Designing a minibinder for a Leuconostoc bacteriocin immunity protein

Target sequence: MKGLVLDMKENNILSDINKLLADNISQDEREILSHAKKELEKKSSFPRIISDLRGELTPLAVSQKLSKNVGTLYLKINSHEFQSKNFGGGLIMGWGQTF

Starting binder, 89 residues: DEEEEELEIALAILRYALEELRRMANRPSSKDERKRFRKLKELLREAIKAATSLRRRFRSISGEKAKRYARRLRNFDTFAKQLLEEADN

The site is a largely helical surface. Binder helix 1 lies along target R54, G55, T58, A61, V62, Y74, L75 and N78, and reaches F87, I92 and W95. Helix 2 touches target V62, while helix 3 meets target W95 and F99. Every structure and outcome here is a model's prediction, not an experimental result.

Each candidate makes one or more swaps in the binder and is compared with the reference, the best design so far. The reference changes only when a candidate beats it.

1. Once I9→V + R23→K + R72→V + F76→Y is introduced, the design becomes a weaker predicted binder. In the reference, helix 1 places I9 against target L75 and R23 against target F87, close to the like charge of target R54. On helix 3, R72 and F76 rest on target F99. The candidate has no reliable bound arrangement, so we cannot follow these contacts or blame one swap.

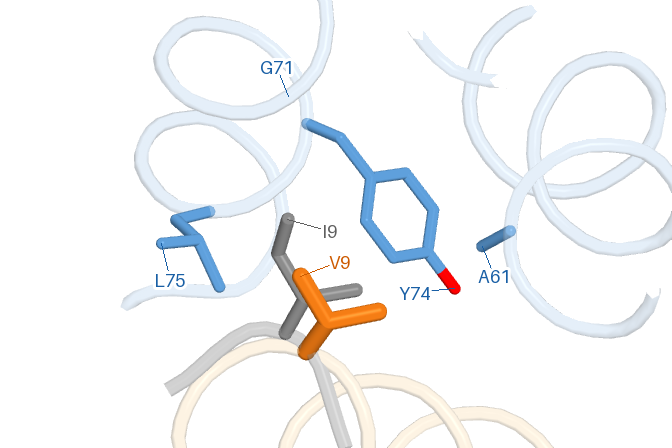
Binder swap I9→V near target A61, G71, Y74 and L75, with the old side chain gray, the new one orange and target residues blue. The close-ups each come from a single predicted structure, whose polar contacts are dashed; only those that persist from model to model count as bonds in the text.

2. Predicted binding deteriorates after E46→Q. The helix 2 glutamate lies against target V62, and glutamine keeps roughly its shape while removing the charge. Even so, the model cannot place the candidate with confidence. A contact with nonpolar valine does not explain why the charge would matter.

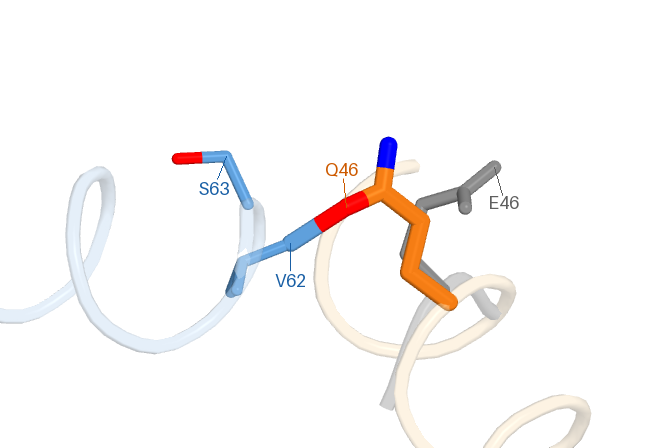
Binder swap E46→Q near target V62 and S63.

3. The I9→V variant is predicted to bind more weakly than the reference. Valine is one carbon shorter than the isoleucine that meets target L75, and no dependable complex emerges. This nonpolar contact may need the longer reach. The swap is unfavorable by itself, though that does not clear its companions in candidate 1.

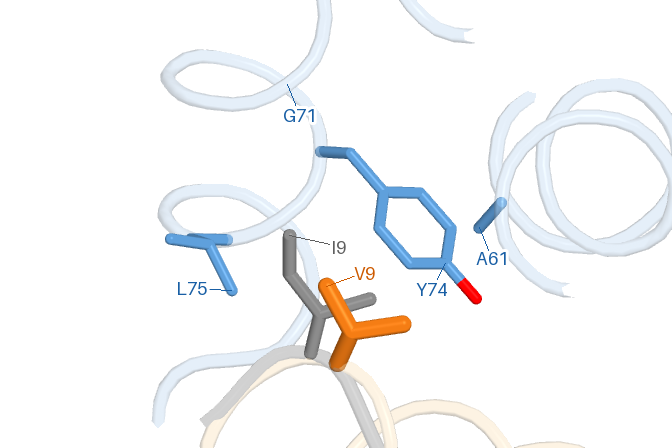
Binder swap I9→V near target A61, G71, Y74 and L75.

4. In our computational screen, A12→S is predicted to weaken binding. A12, on helix 1, tucks against target Y74 and N78, whereas the serine version has no well-defined placement. Serine favors helices less than alanine does, and its hydroxyl is costly to bury without a partner. Either could contribute.

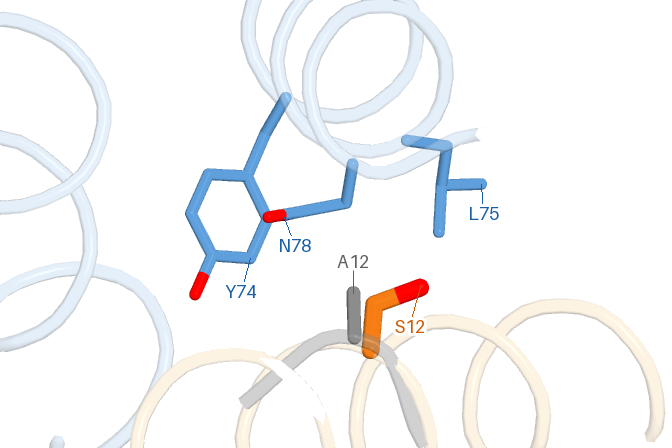
Binder swap A12→S near target Y74, L75 and N78.

5. With N75→D, the design is expected to bind neither more tightly nor more weakly. N75, on helix 3, only grazes target T98 and F99, and aspartate grazes T98 alone. Binder I13 also loses target Y74, and binder R72 loses target F99. Position 75 seems peripheral enough in this arrangement to accept a charge. The starting design remains the reference.

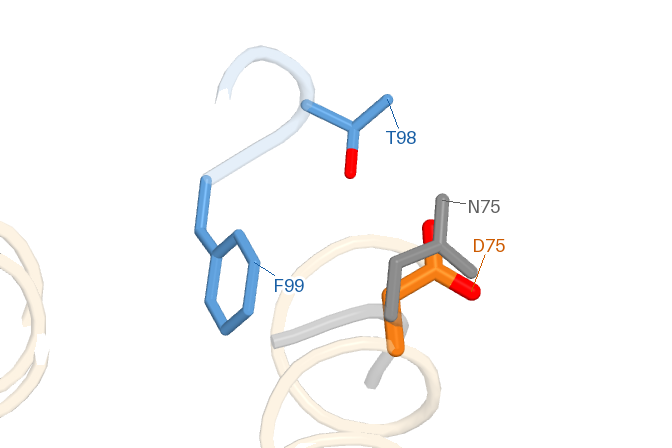
Binder swap N75→D near target T98 and F99.

6. Modelled binding improves greatly after I13→A. The helix 1 isoleucine touches target T58, A61, V62 and Y74, while alanine keeps only A61 and Y74. Near the start of the helix, binder E2 gains a salt bridge to target K68, and binder E5 hydrogen-bonds to target T72 and leans on L75. In exchange, binder A12 loses target Y74, binder E46 loses target V62, and the salt bridge from binder E19 to target R54 disappears. A plausible reading is that isoleucine props the helix away from the surface and alanine lets it settle. This candidate becomes the reference.

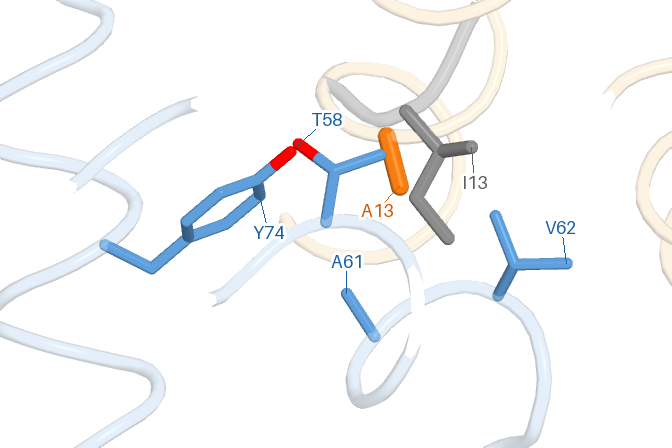
Binder swap I13→A near target T58, A61, V62 and Y74.

7. The R15→L variant is a weaker predicted binder than the new reference. R15, on helix 1, lies against target W95 and F99 and hydrogen-bonds to the F99 backbone. Leucine retains the packing, but its side chain cannot hydrogen-bond. Binder E2 also loses target K68, binder L18 loses target W95, and binder N75 loses a hydrogen bond it now makes to the target T98 backbone. Arginine's long chain and polar tip may suit this spot better than a purely greasy group.

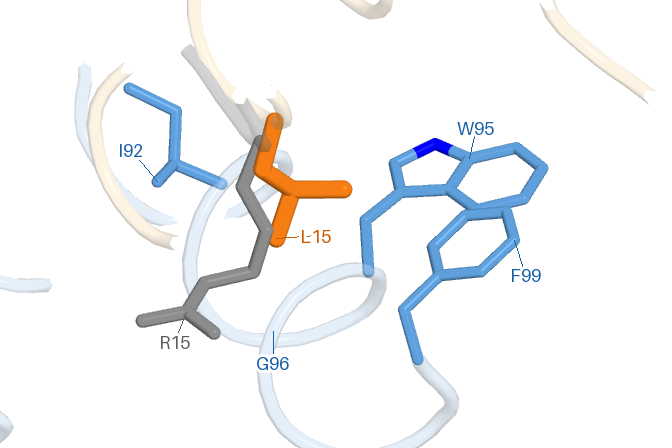
Binder swap R15→L near target I92, W95, G96 and F99.

8. E5→T + E19→D + R72→E + N75→R is predicted to weaken binding sharply. Threonine gives up E5's hydrogen bond to target T72 and only brushes L75. Where E19 rests on target M93 and W95, the shorter aspartate just skims I92. Position 72 shifts from target F99 to W95, and arginine at 75 loses the bond to the target T98 backbone. Binder A12 regains target Y74, but binder R15 and R22 lose target F99 and W95, respectively. Both ends of the interface appear to loosen, with no single swap identifiable as the cause.

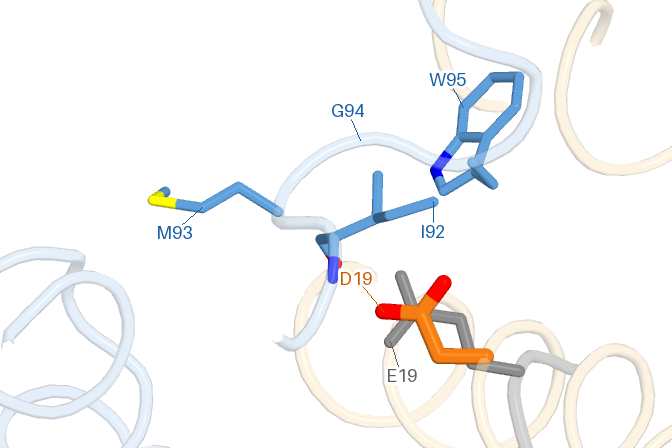
Binder swap E19→D near target I92, M93, G94 and W95.

9. Once F76→T is introduced, the design becomes a far weaker predicted binder. The helix 3 phenylalanine sits against target F99, and without it the model finds no trustworthy complex. Threonine is small, polar and poorly suited to helices, so it probably cannot replace the ring's broad nonpolar surface.

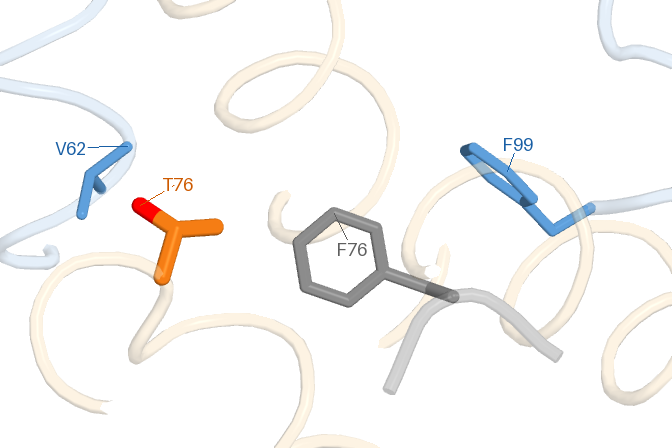
Binder swap F76→T near target V62 and F99, with the variant laid onto the earlier design's pose.

10. Predicted binding deteriorates greatly after A13→F. Phenylalanine keeps alanine's contacts with target A61 and Y74 and adds V62. Binder A12 gains target Y74, and binder R72 picks up a hydrogen bond to the target F99 backbone as binder R15 loses its own. Binder E2 and E5 also lose target K68 and L75, respectively, partly undoing the changes in candidate 6. Bulk at 13 again seems to disturb the seating of helix 1, even though the larger residue touches more of the target.

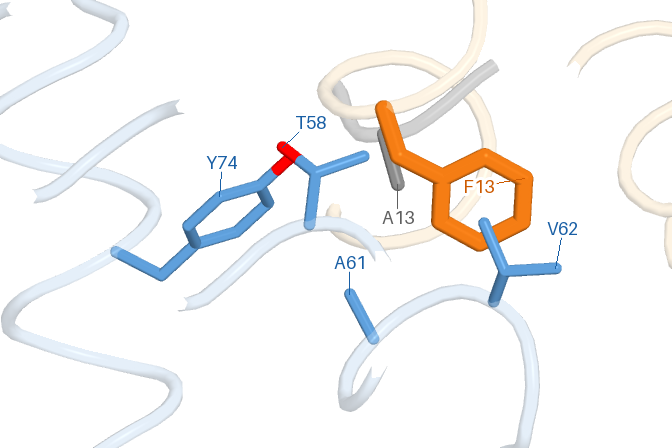
Binder swap A13→F near target T58, A61, V62 and Y74.

11. The A13→I + L18→I + A25→R + F76→T variant is predicted to bind far more weakly than the reference. Isoleucine at 13 again reaches target T58 and V62, and binder E19 recovers its salt bridge to target R54. However, position 18 on helix 1 loses target W95 and F99, position 76 loses target F99, and binder I9 loses target G71. Position 25 makes no lasting contact before or after. The changes at 13 and 76 are each unfavorable in single-swap comparisons, so we learn little about the other two.

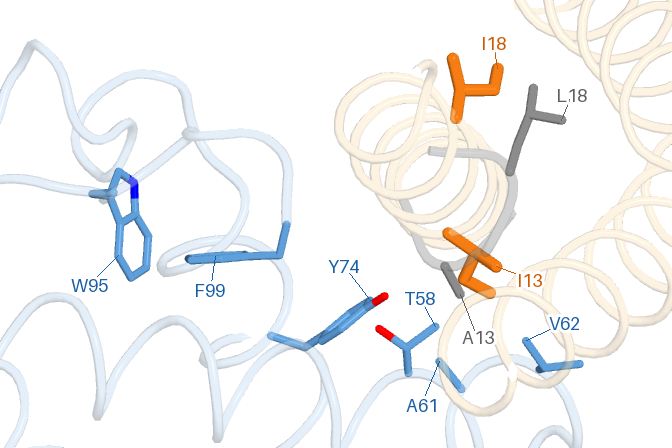
Binder swaps A13→I and L18→I near target T58, A61, V62, Y74, W95 and F99.

12. In the screen, I9→N + E19→K + A47→D + R72→W is predicted to weaken binding severely. In the reference, I9 nestles against target G71, Y74 and L75, and A47 on helix 2 meets target V62. E19 lies on target M93 and W95, and R72 on target F99. The candidate's position on the target is unresolved. Putting an amide at 9 and a charge at 47 against largely nonpolar surfaces is a likely cost, but neither is tested alone.

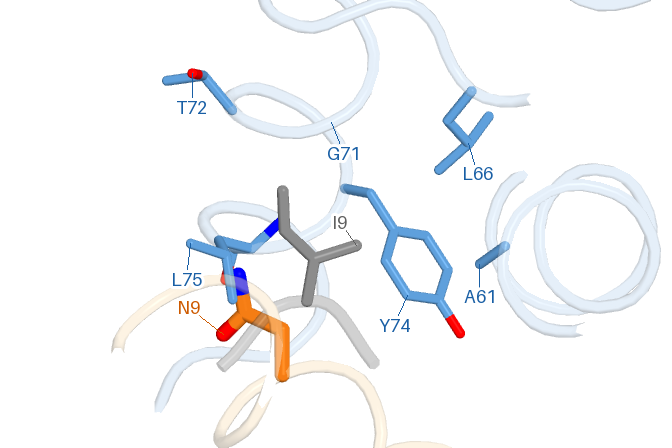
Binder swap I9→N near target A61, L66, G71, T72, Y74 and L75, with the variant laid onto the earlier design's pose.

13. With R23→K alone, predicted binding is neither tighter nor weaker. R23 now only skims target L91, and lysine keeps the charge without any persistent contact, as might be expected at a tolerant edge. Small contacts shift elsewhere, and binder E2 loses its salt bridge to target K68, which suggests that this bridge is dispensable. The reference stays.

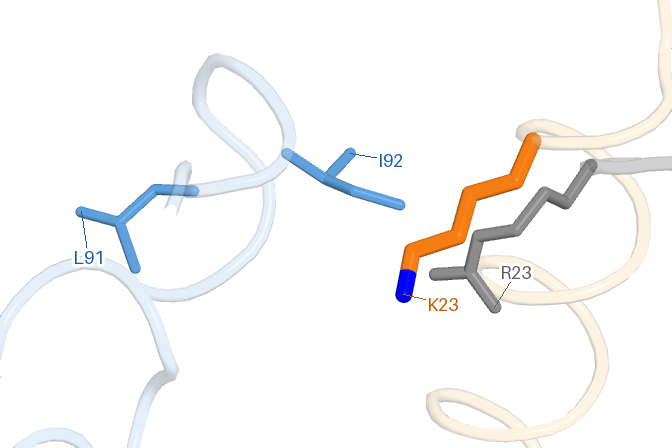
Binder swap R23→K near target L91 and I92.

14. Modelled binding deteriorates after R72→L. Both side chains rest on target F99, and the only contact lost is between binder R22 and target W95. The contacts do not readily explain the decline. Arginine's length or charge may help, but making this position more hydrophobic brings no benefit here.

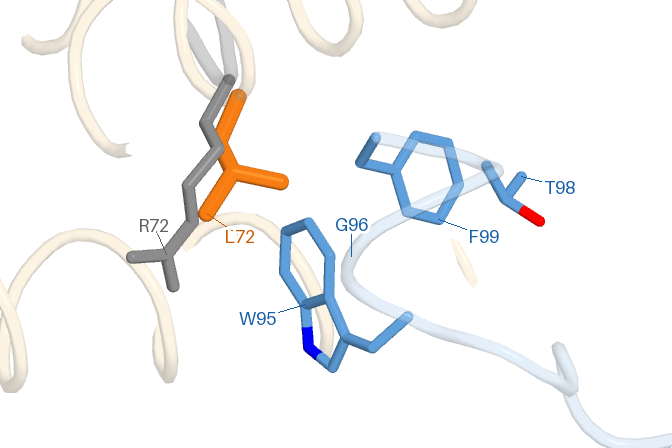
Binder swap R72→L near target W95, G96, T98 and F99.

15. The Y16→W variant is about level with the reference in predicted binding. Either ring, projecting from helix 1, covers target R54, G55 and T58, although with tryptophan binder R15 and E19 lose target W95. Glycine has no side chain, so target G55 plausibly leaves room for either flat ring. Tyrosine is kept.

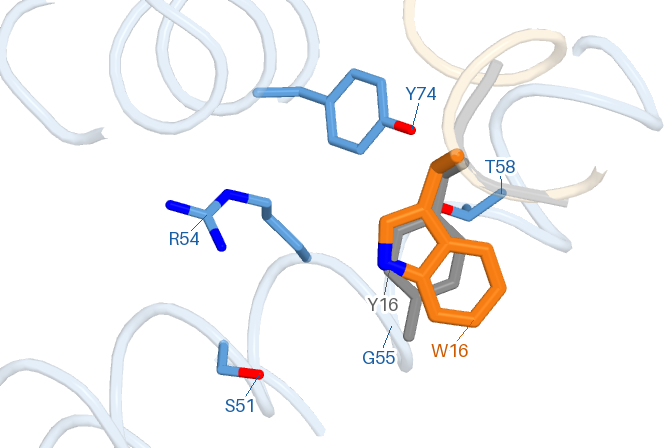
Binder swap Y16→W near target S51, R54, G55, T58 and Y74.

16. E5→Q + L18→I + E19→G + A50→L is predicted to strengthen binding. Glutamine at 5 loses target L75 but keeps the hydrogen bond to T72 and adds one to the K68 backbone; unlike glutamate, its amide can donate as well as accept. Leucine at 50, on helix 2, turns a glancing touch on target V62 into packing against V62 and Q64. Isoleucine at 18 holds target W95 and F99 this time, while glycine at 19 gives up target M93 and W95. Target A61 now meets binder I9 in place of A13, and binder R15 and L43 lose target W95 and P59, respectively. The new contacts at 5 and 50 are plausible contributors, but the gain belongs to the set. All four swaps enter the reference.

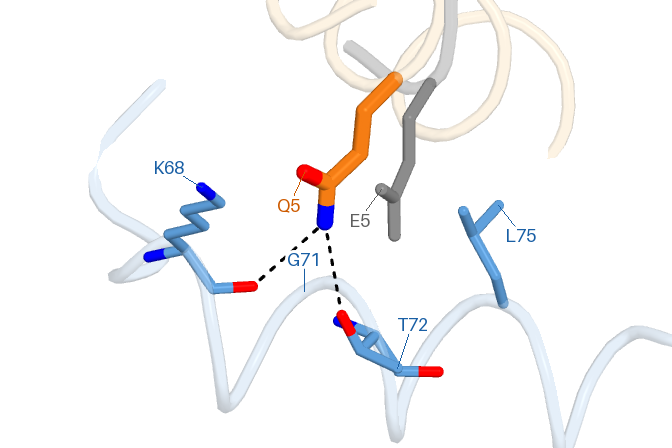
Binder swap E5→Q near target K68, G71, T72 and L75.

17. Once Q5→D + R15→M + L50→T + F79→V is introduced, the design becomes a weaker predicted binder. The shorter aspartate loses glutamine's hydrogen bonds to target K68 and T72 and merely grazes L75. Methionine at 15 keeps target F99 and adds G96. Threonine at 50 still meets target Q64 but trades packing on V62 for a hydrogen bond to its backbone. Valine at 79, on helix 3, touches target W95 and F99 as phenylalanine does, though with less surface to offer. Lost reach and nonpolar bulk may outweigh the new contacts, but the swaps cannot be separated.

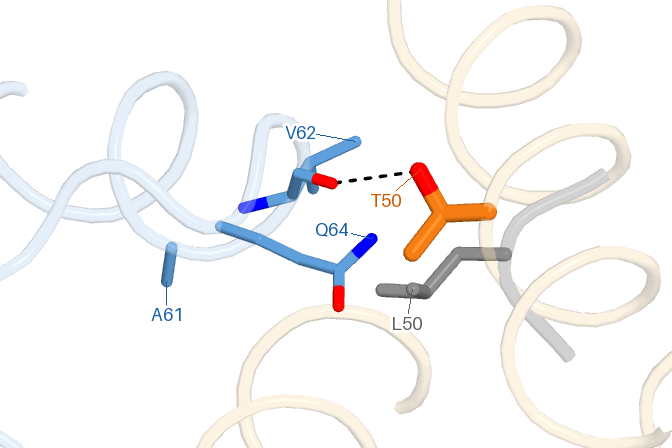
Binder swap L50→T near target A61, V62 and Q64.

The best design overall is candidate 16, which differs from the start by E5→Q + I13→A + L18→I + E19→G + A50→L. It is predicted to bind far better than the starting design, and its interface is modelled with confidence.

Final binder: DEEEQELEIALAALRYAIGELRRMANRPSSKDERKRFRKLKELLREAIKLATSLRRRFRSISGEKAKRYARRLRNFDTFAKQLLEEADN

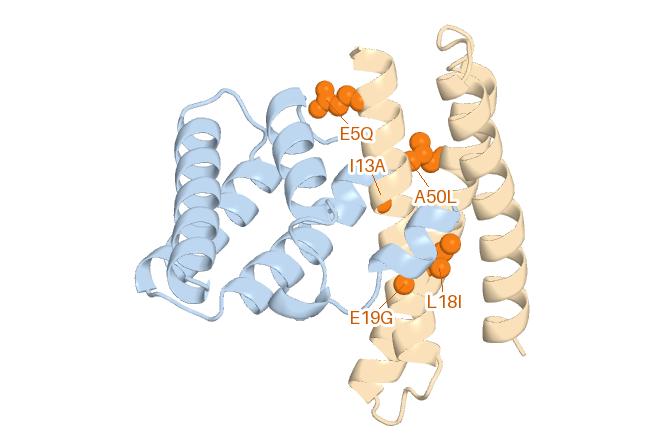
The whole final complex, with the target pale blue, the binder pale orange and side chains that differ from the start as orange spheres.

What does this target want from a binder? Most clearly, the predictions favor a helix with small residues facing the surface around target A61 and Y74. Alanine at binder position 13 does far better than isoleucine or phenylalanine, and alanine at 12 does better than serine. Beside them, the predictions favor isoleucine at 9 to reach target L75, and accept either tyrosine or tryptophan at 16 over target G55.

Around target W95 and F99, they favor nonpolar packing with charged residues alongside. Binder F76 is the best-supported ring, accompanied by F79 and by leucine or isoleucine at 18, while arginine is preferred to leucine at both 15 and 72. On weaker evidence, from combined swaps, they favor a long polar side chain at 5 for target K68 and T72, and leucine at 50, which joins binder L43 and A47 around target V62.

The changes to avoid, by these predictions, are added bulk at 13, shorter side chains at 9 and 76, a hydroxyl at 12 and, in the starting design at least, glutamine at 46. Salt bridges to target R54 and K68 appear optional, since the best design has neither. The predictions favor side chains sized to fit this surface, even when a larger one would touch more of it.